The target is ferroxidase from Panagrolaimus.

Target sequence: MLASLRPMCSQWSLFLKRSSCQITTFNQNDYERVAEDTLEHLYDYLDQLPEQVDVEPEYDCSYAMGVFTAKISNKVGTYVINKQSPNRQIWLSSPYSGPKRYDFIDKKWIYSHDNVSMHSLLQKEFEKIFGNDKIRIIQLEKDLAKRV

Starting antibody Fv, with heavy and light chains each numbered sequentially: VH: QVQLQQSDAELVKPGASVKISCKASGYDFTHHDMHWAKQKPEQGLEWIGYIDTSDGETKYNEKFKGKATLTADKSSSTAYMQLNSLTSEDSAVYFCKREGFDHWGQGTTLTVSS VL: DIQMTQSPASLSVSVGETVTITCRASENIDNNLAWYQQKQGKSPQLLVYAAFVLKDGVPSRFSGSGSGTQYSLKINSLQSEDFGSYYCQHDLNRTETFGGGTRLEIK

Predicted starting complex, target first:
Amino acid sequence: MLASLRPMCSQWSLFLKRSSCQITTFNQNDYERVAEDTLEHLYDYLDQLPEQVDVEPEYDCSYAMGVFTAKISNKVGTYVINKQSPNRQIWLSSPYSGPKRYDFIDKKWIYSHDNVSMHSLLQKEFEKIFGNDKIRIIQLEKDLAKRV
Amino acid sequence: QVQLQQSDAELVKPGASVKISCKASGYDFTHHDMHWAKQKPEQGLEWIGYIDTSDGETKYNEKFKGKATLTADKSSSTAYMQLNSLTSEDSAVYFCKREGFDHWGQGTTLTVSS
Amino acid sequence: DIQMTQSPASLSVSVGETVTITCRASENIDNNLAWYQQKQGKSPQLLVYAAFVLKDGVPSRFSGSGSGTQYSLKINSLQSEDFGSYYCQHDLNRTETFGGGTRLEIK
């Protein structure tokens, strides 16, 4: 609600007191805060990634007008992550796994077709691209969960 | 390499039905909706509907409800569109496309002629 | 459903000219808009998505712009291979509505 979306729908709440969970909603204002927080932290981390791993000269990140882009290399291509505010979703266009639309469920951005979070997918794909010891995208998800 | 391979062109009589196939390869078929579109000669594209290939849920453009039926077979990674009660207005090129922007089938030409 | 109005329906122009094609949505689509080029007898090919992101490999003479309900595709210094049809498309609510198209013909 304020800055956090509170995990007030714990297992016991879903079992015994569903009505009490209904007073806490994920509205458009909550979406805007969480989506913006998500993309800003991805941008900050990925823009600084060259300090931790070797990247190709064309590596470039930007975030503007609700659209995050990360050009990895000419060979790999470009990741695009954008807000779909009318749907309260985030859309990912991955050069490897294709498009996925994410809903914010239980403090994570989840793709309903496979139940894998956006951060988990990005972690796995970036580990494949750069080698796995230094990629910490999944930590951004854990940190987001603490703020919401 | 994502590829969507559609079935061959069809020539059919008015009143008949046709079933157009779209075989997907190069990705997990159940992870992306399959969309269909119609394009009449020298006209624009019309969205027909989608099928959620994981559970069979469909959504149709209202214009095509009753005309089109979308199905999918997970075991063969193939989506299908059946068109019923064909008339000359159904003569068109029909495309399947994967959810997103980049991957279209080659198109299937349907000609409805007496 | 969200309606997409595209203009002009056709243009006759010469190589080297600059062209702008516009697309209006009946409600806010918040940059969830793609532009396609289609050659006769071929499937549509993506040029731009998220209103202004060029697909990898698309020449920089193409650019997308706009916000809210109003969007444009600009083609600078037209080349002979740019003639064909152009479509806008939104992808909200798991639906895909196309604009009416613009036929770009050589003068």

Every structure and every outcome described here is computed, not measured.

## Candidate 1: light 93

The swap is light p.Asn93Ser in CDR-L3, where the asparagine hydrogen-bonds through its backbone to target Asn87. The predicted consequence is preserved binding, and the starting design remains the best design so far.

Serine keeps the backbone bond and adds another to Asn87, while small gains and losses occur elsewhere. Because the original contact is made by the main chain, either small polar residue probably serves.

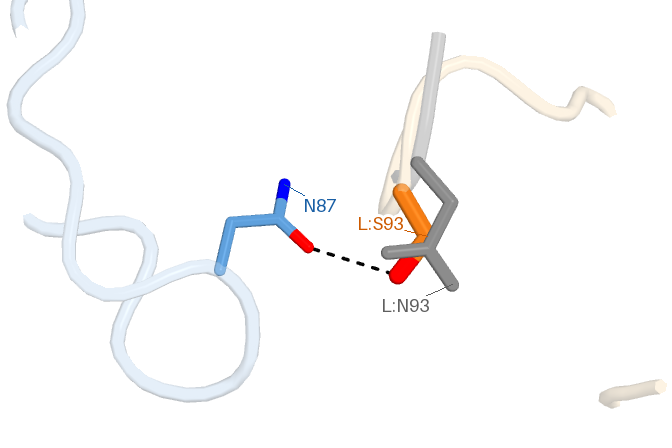
Light p.Asn93Ser beside target Asn87, with the old side chain in gray, the new one in orange and the target in blue. Each close-up shows one of several predicted models, with close polar atoms joined by dashes; the description keeps to bonds found in a majority of the models.

## Candidate 2: heavy 32

Heavy p.His32Trp replaces a CDR-H1 histidine that hydrogen-bonds to the backbone of target Ser97 and Pro99 and rests against Gly98 and Pro99. When it is applied, contact with the target should weaken sharply, and the swap is dropped.

The model cannot place this candidate reliably. The larger indole probably neither fits against this stretch nor reproduces the imidazole's hydrogen bonds.

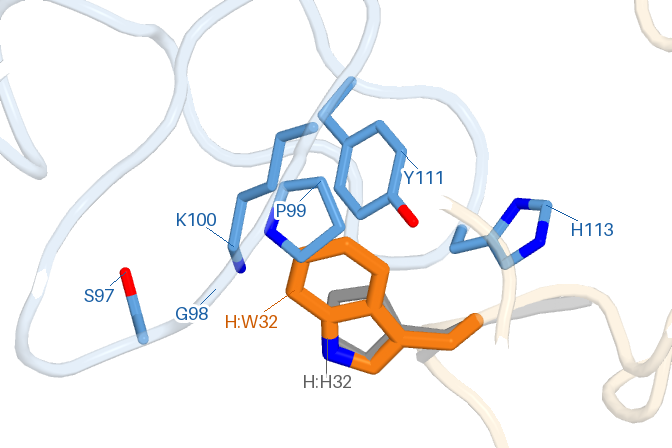
Heavy p.His32Trp laid onto the earlier pose, near target Ser97 to Lys100, Tyr111 and His113.

## Candidate 3: heavy 31 and light 91

Heavy p.His31Gln alters a CDR-H1 residue whose backbone bonds to target Tyr111, and light p.Asp91Glu alters a CDR-L3 residue bonded to target Gln84. Should the binder carry both, its predicted affinity rises. This becomes the best design so far.

Heavy Gln31 retains the backbone bond and also hydrogen-bonds to target Lys100. Light Glu91 exchanges the Gln84 bond for packing against target Trp91 and a salt bridge with target Arg101, plausibly because it reaches one carbon further. Either swap, or both, could account for the gain.

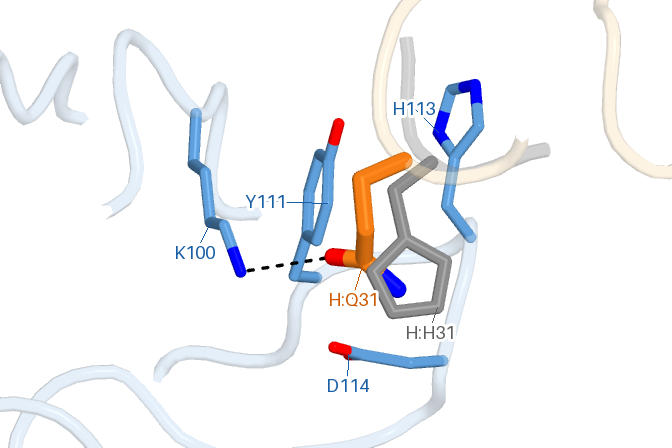
Heavy p.His31Gln with target Lys100, Tyr111, His113 and Asp114.

## Candidate 4: heavy 100, light 31 and 94

The swaps are heavy p.Gly100Ala, light p.Asn31Asp and light p.Arg94His. The CDR-H3 glycine grazes target Trp91 and Pro99, the CDR-L1 asparagine bonds to the backbone of target Met65, and the CDR-L3 arginine lies against target Arg101 despite their like charges. With these in place, the binder is expected to bind far worse, and none is kept.

No dependable pose emerges, so the cause is uncertain. Alanine may disturb a loop that needs glycine, and aspartate cannot donate the hydrogen bond that asparagine does.

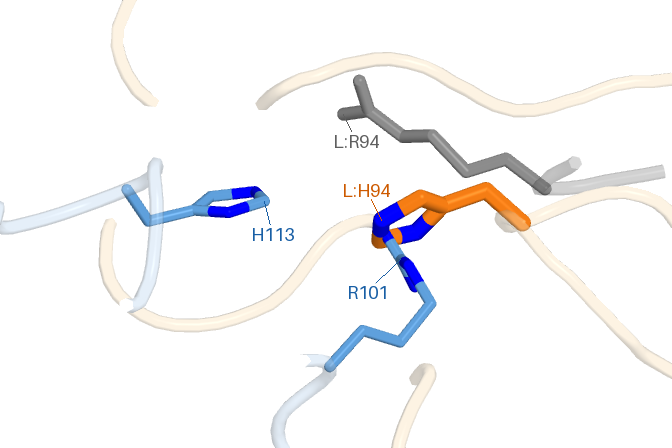
Light p.Arg94His laid onto the earlier pose, near target Arg101 and His113.

## Candidate 5: light 32, 92 and 94

This candidate combines light p.Asn32Asp, p.Leu92Thr and p.Arg94Ile. The old residues rest, respectively, against target Gln84, against Pro86 and Asn87, and against Arg101. Together the swaps push predicted binding downward and are discarded.

The binder adopts a different pose. Light Asp32 meets target Pro99 and forms a salt bridge with Arg101, light Thr92 also bonds to Arg101, and light Ile94 lies against target Tyr111 and His113. These contacts apparently do not make up for leaving the original arrangement.

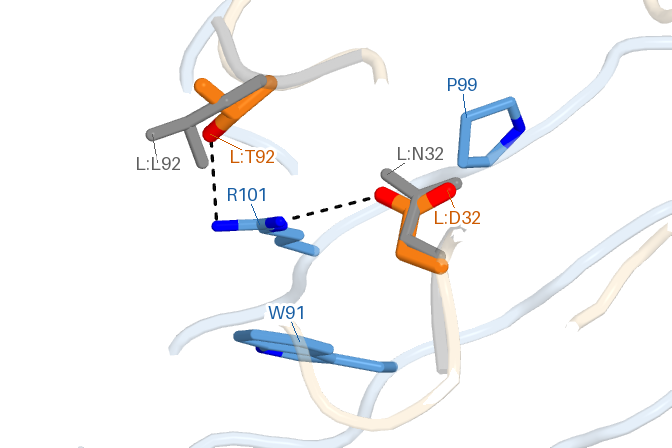
Light p.Asn32Asp and p.Leu92Thr with target Trp91, Pro99 and Arg101, the old binder laid onto the new pose.

## Candidate 6: light 31

Light p.Asn31Thr replaces the asparagine bonded to the backbone of target Met65. The modelled consequence is essentially unchanged binding, so candidate 3 stays the best design so far.

The shorter threonine only brushes target Met65 and Val67, while light Asp56 gains hydrogen bonds to target Thr78. The Met65 bond thus seems dispensable, or its loss is offset.

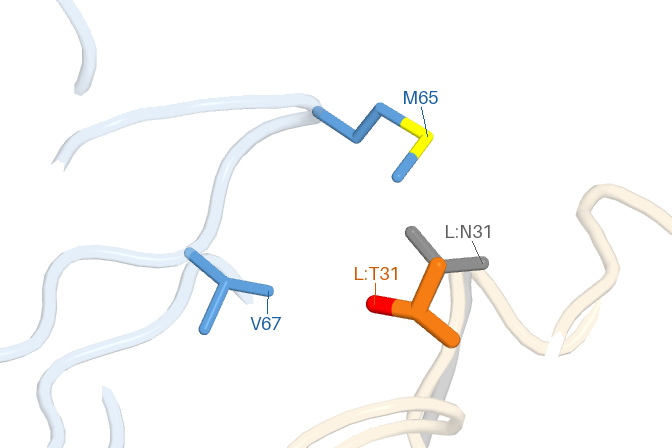
Light p.Asn31Thr with target Met65 and Val67.

## Candidate 7: light 30

Light p.Asp30Gly removes a CDR-L1 side chain that hydrogen-bonds to target Ser85 and leans on Pro86. With it applied, modelled contact with the target should strengthen, and this becomes the best design so far.

The glycine itself makes little contact. However, light Ile29 and Asn31 now bond through their backbones to target Gln84, and Asn31 also packs against target Val67, although heavy Asp52 loses its hold on target His113. Glycine's small size and flexibility probably let the loop settle around Gln84, outweighing the lost bonds.

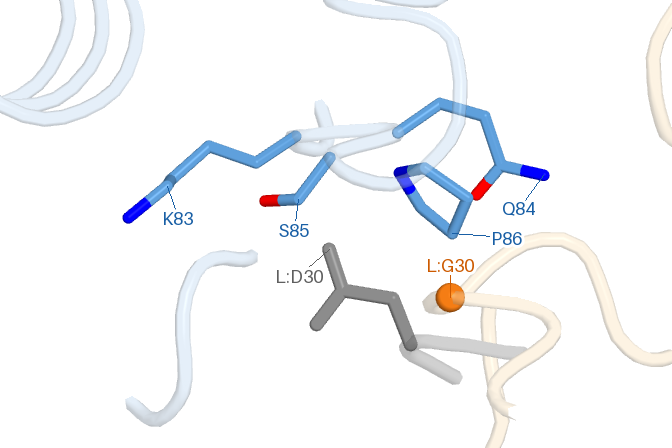
Light p.Asp30Gly with target Lys83, Gln84, Ser85 and Pro86.

## Candidate 8: light 31

Light p.Asn31Thr is now made beside light Gly30, where the asparagine contacts target Met65, Val67 and Gln84. Should the binder carry it, predicted affinity holds steady, and candidate 7 is retained.

Threonine keeps the Val67 and Gln84 contacts and trades the Met65 bond for bonds to target Asn82 and the Lys83 backbone. Elsewhere, light Ala50 loses target Val67 and light Asp56 loses a bond to target Thr78. The exchange appears roughly even.

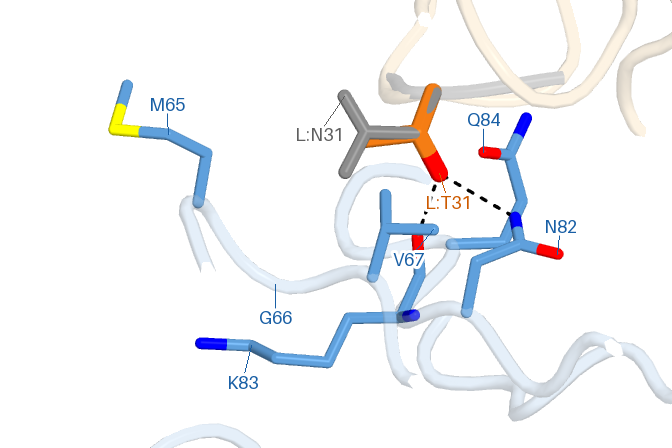
Light p.Asn31Thr with target Met65 to Val67 and Asn82 to Gln84.

## Candidate 9: heavy 99

Heavy p.Glu99Gln neutralises a CDR-H3 glutamate that packs against target Trp91 and forms a salt bridge with Arg101. With this swap in place, the binder is predicted to bind worse, and the glutamate stays.

Glutamine makes only glancing contacts. Heavy Asp33 also loses its salt bridge with target Arg101, though light Glu91 picks one up. Since glutamine and glutamate are nearly the same size, the negative charge is probably what matters.

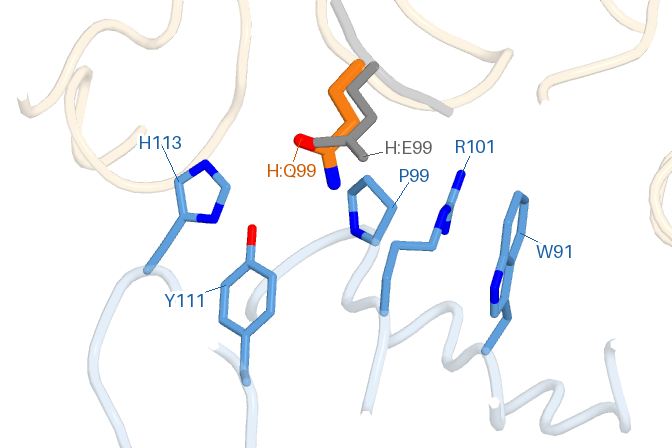
Heavy p.Glu99Gln with target Trp91, Pro99, Arg101, Tyr111 and His113.

## Candidate 10: heavy 99 and light 50

Heavy p.Glu99Val replaces the same partner of target Trp91 and Arg101, while light p.Ala50Met enlarges a CDR-L2 residue resting on target Val67 and Asn82. The pair pushes computed binding steeply downward and is not kept.

Heavy Val99 hardly reaches the target, heavy Asp33 again loses its salt bridge, and light Met50 keeps only the Asn82 contact. Light Ile29 and Asn31 lose hydrogen bonds too. The missing charge likely contributes, and methionine may add crowding near CDR-L1.

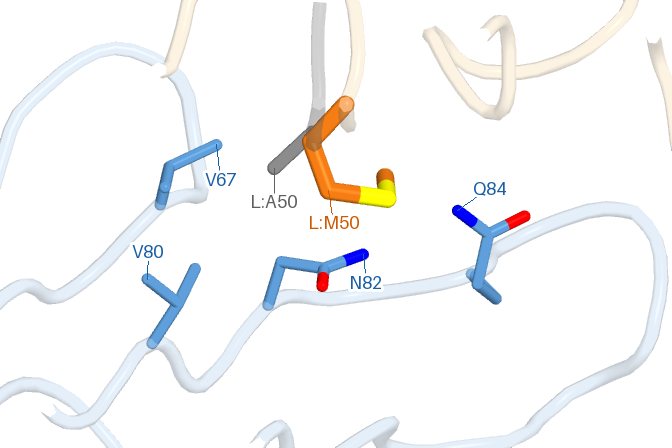
Light p.Ala50Met with target Val67, Val80, Asn82 and Gln84.

## Candidate 11: light 28 and 92

Light p.Asn28Asp changes a CDR-L1 residue that skims target Pro86, and light p.Leu92Pro changes one nestled against target Gln84, Pro86 and Asn87. The predicted consequence is greatly weakened binding, and both are dropped.

Light Asp28 remains peripheral, while light Pro92 only grazes target Asn87. Light Asn31 loses target Val67 and Gln84, and heavy Glu99 loses target Trp91. Proline is the likelier cause, since it gives up leucine's packing and constrains the backbone, but it is not tested alone.

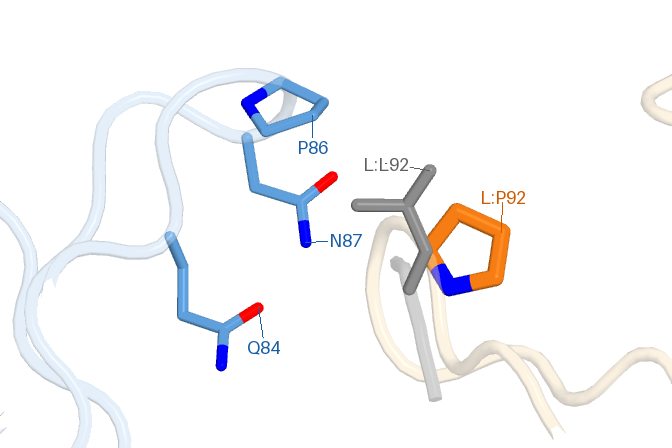
Light p.Leu92Pro with target Gln84, Pro86 and Asn87.

## Candidate 12: heavy 99 and 100

Heavy p.Glu99Phe and p.Gly100Leu replace the glutamate that engages target Trp91 and Arg101 and the glycine lying near target Trp91 and Pro99. When both are applied, modelled contact should weaken severely, so candidate 7 remains the best design so far.

The prediction yields no trustworthy pose. The swaps remove the charge and add bulk to a very short loop, and either could prevent it from seating.

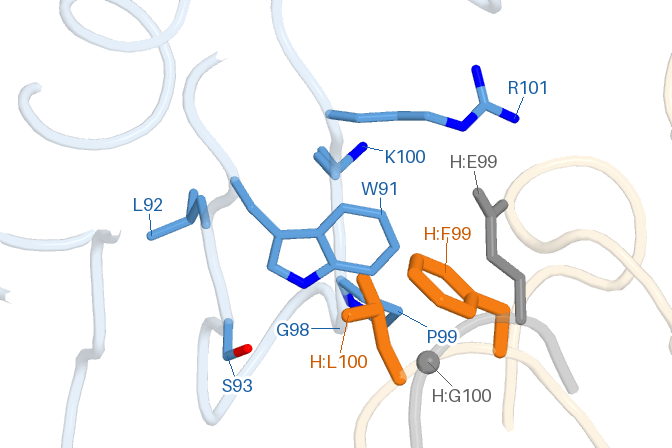
Heavy p.Glu99Phe and p.Gly100Leu laid onto the earlier pose, near target Trp91 to Ser93 and Gly98 to Arg101.

## Candidate 13: light 30 and 52

Light p.Gly30Ser adds a side chain where glycine brushes target Gln84 and Pro86, and light p.Phe52Leu shrinks a CDR-L2 residue covering target Met65 and Val67. Should the binder carry both, its predicted affinity falls, and the pair is set aside.

Light Ser30 bonds to the backbone of target Lys83 and Ser85 and packs against Gln84, but light Ile29 loses its Gln84 bond. Light Leu52 scarcely reaches target Val67. A side chain at light 30 may undo the fit that glycine allows, although the two effects cannot be separated.

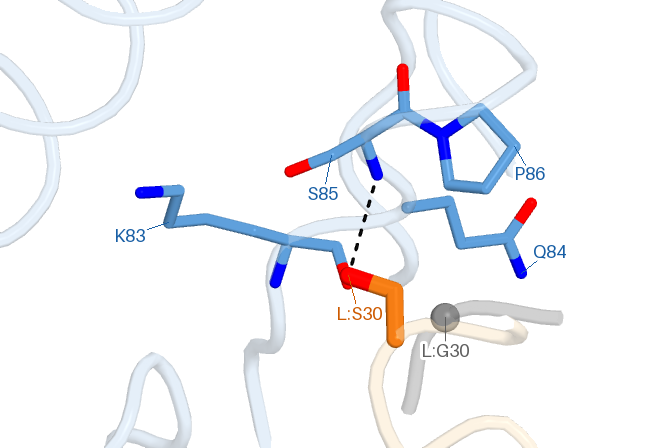
Light p.Gly30Ser with target Lys83, Gln84, Ser85 and Pro86.

## Candidate 14: heavy 54 and light 28

Heavy p.Ser54Lys in CDR-H2 and light p.Asn28Arg replace residues in faint contact with target His113 and Pro86, respectively. With both in place, the binder is expected to bind better, making this the best design so far.

Heavy Lys54 lies along target His113 and bonds to its backbone. Heavy Asp52 now packs against His113 as well, and heavy Gln31 against target Asp114. Light Arg28 stays marginal, so the contacts point to lysine's longer reach, though no candidate isolates it.

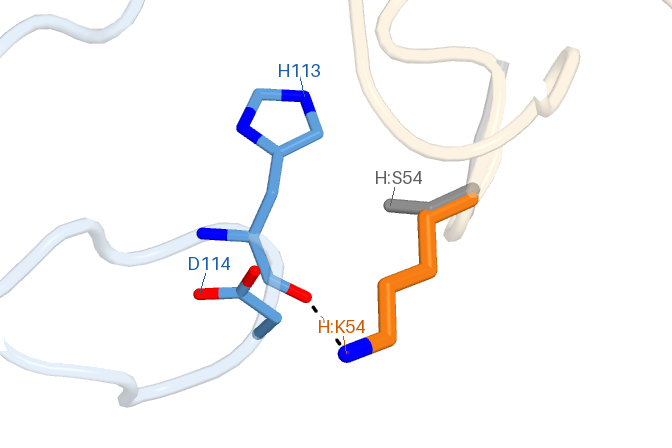
Heavy p.Ser54Lys with target His113 and Asp114.

## Candidate 15: light 31, 32 and 52

The swaps are light p.Asn31Thr, p.Asn32Gln and p.Phe52Leu. The old residues contact, in turn, target Met65, Val67 and Gln84; Gln84 and Trp91; and Met65 and Val67. Together the swaps push predicted binding upward, and all are carried forward.

Light Thr31 again trades the Met65 bond for bonds to target Asn82 and Lys83. Light Gln32 keeps the earlier contacts and adds a bond to Asn82, while light Leu52 this time packs against both Met65 and Val67. Threonine alone was neutral in earlier designs, so the longer glutamine or the combination may be responsible.

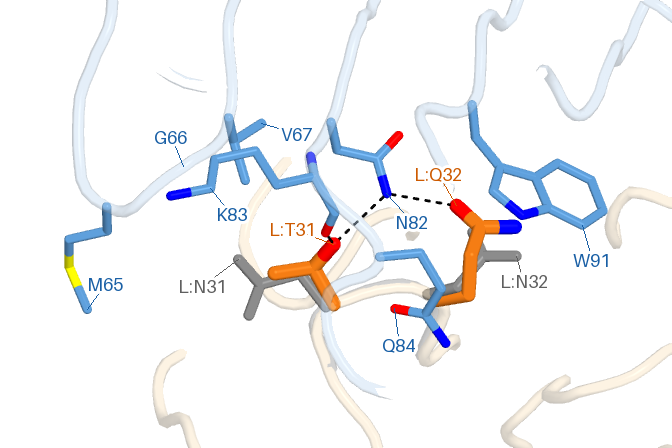
Light p.Asn31Thr and p.Asn32Gln with target Met65 to Val67, Asn82 to Gln84 and Trp91.

## Final design

Candidate 15 is the best overall. It is predicted to bind far better than the starting design, with a confidently modelled interface. It carries heavy p.His31Gln and p.Ser54Lys, and light p.Asn28Arg, p.Asp30Gly, p.Asn31Thr, p.Asn32Gln, p.Phe52Leu and p.Asp91Glu.

Final sequence: VH: QVQLQQSDAELVKPGASVKISCKASGYDFTQHDMHWAKQKPEQGLEWIGYIDTKDGETKYNEKFKGKATLTADKSSSTAYMQLNSLTSEDSAVYFCKREGFDHWGQGTTLTVSS VL: DIQMTQSPASLSVSVGETVTITCRASERIGTQLAWYQQKQGKSPQLLVYAALVLKDGVPSRFSGSGSGTQYSLKINSLQSEDFGSYYCQHELNRTETFGGGTRLEIK

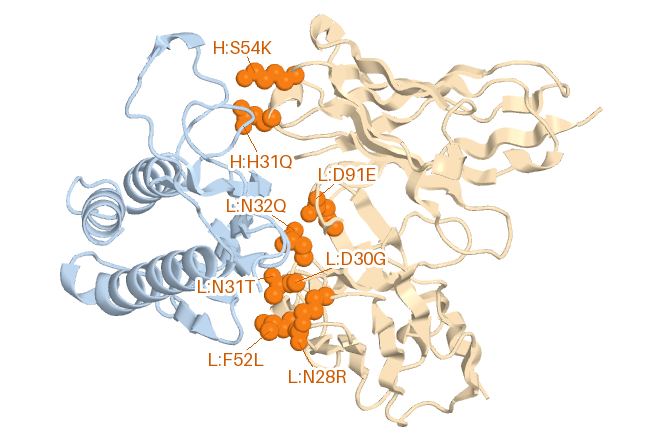
The final complex, with the target in pale blue, the binder in pale orange and the side chains that differ from the start as orange spheres.

## What the target wants

The predictions favor acidic partners for target Arg101, supplied by heavy Glu99 and Asp33, and histidine at heavy 32 against target Ser97 to Pro99. Long polar side chains at heavy 31 and 54 appear to suit target Lys100 and His113.

In the light chain, they favor glycine at 30, which seems to let the neighbouring backbone bond to target Gln84, and neutral hydrogen-bonding residues at 31 and 32 for target Asn82. Light Glu91 lies against target Trp91 and light Leu92 against target Gln84, Pro86 and Asn87. Nonpolar light Leu52 and Val53, with light Tyr49, cover target Met65, Val67, Thr69 and Val80.

The clearest things to avoid are tryptophan at heavy 32 and loss of the charge at heavy 99. Larger residues at heavy 100 or light 50, proline or threonine at light 92, aspartate at light 31 or 32, and replacements for light Arg94 are also suspect, though each fared poorly only alongside other swaps.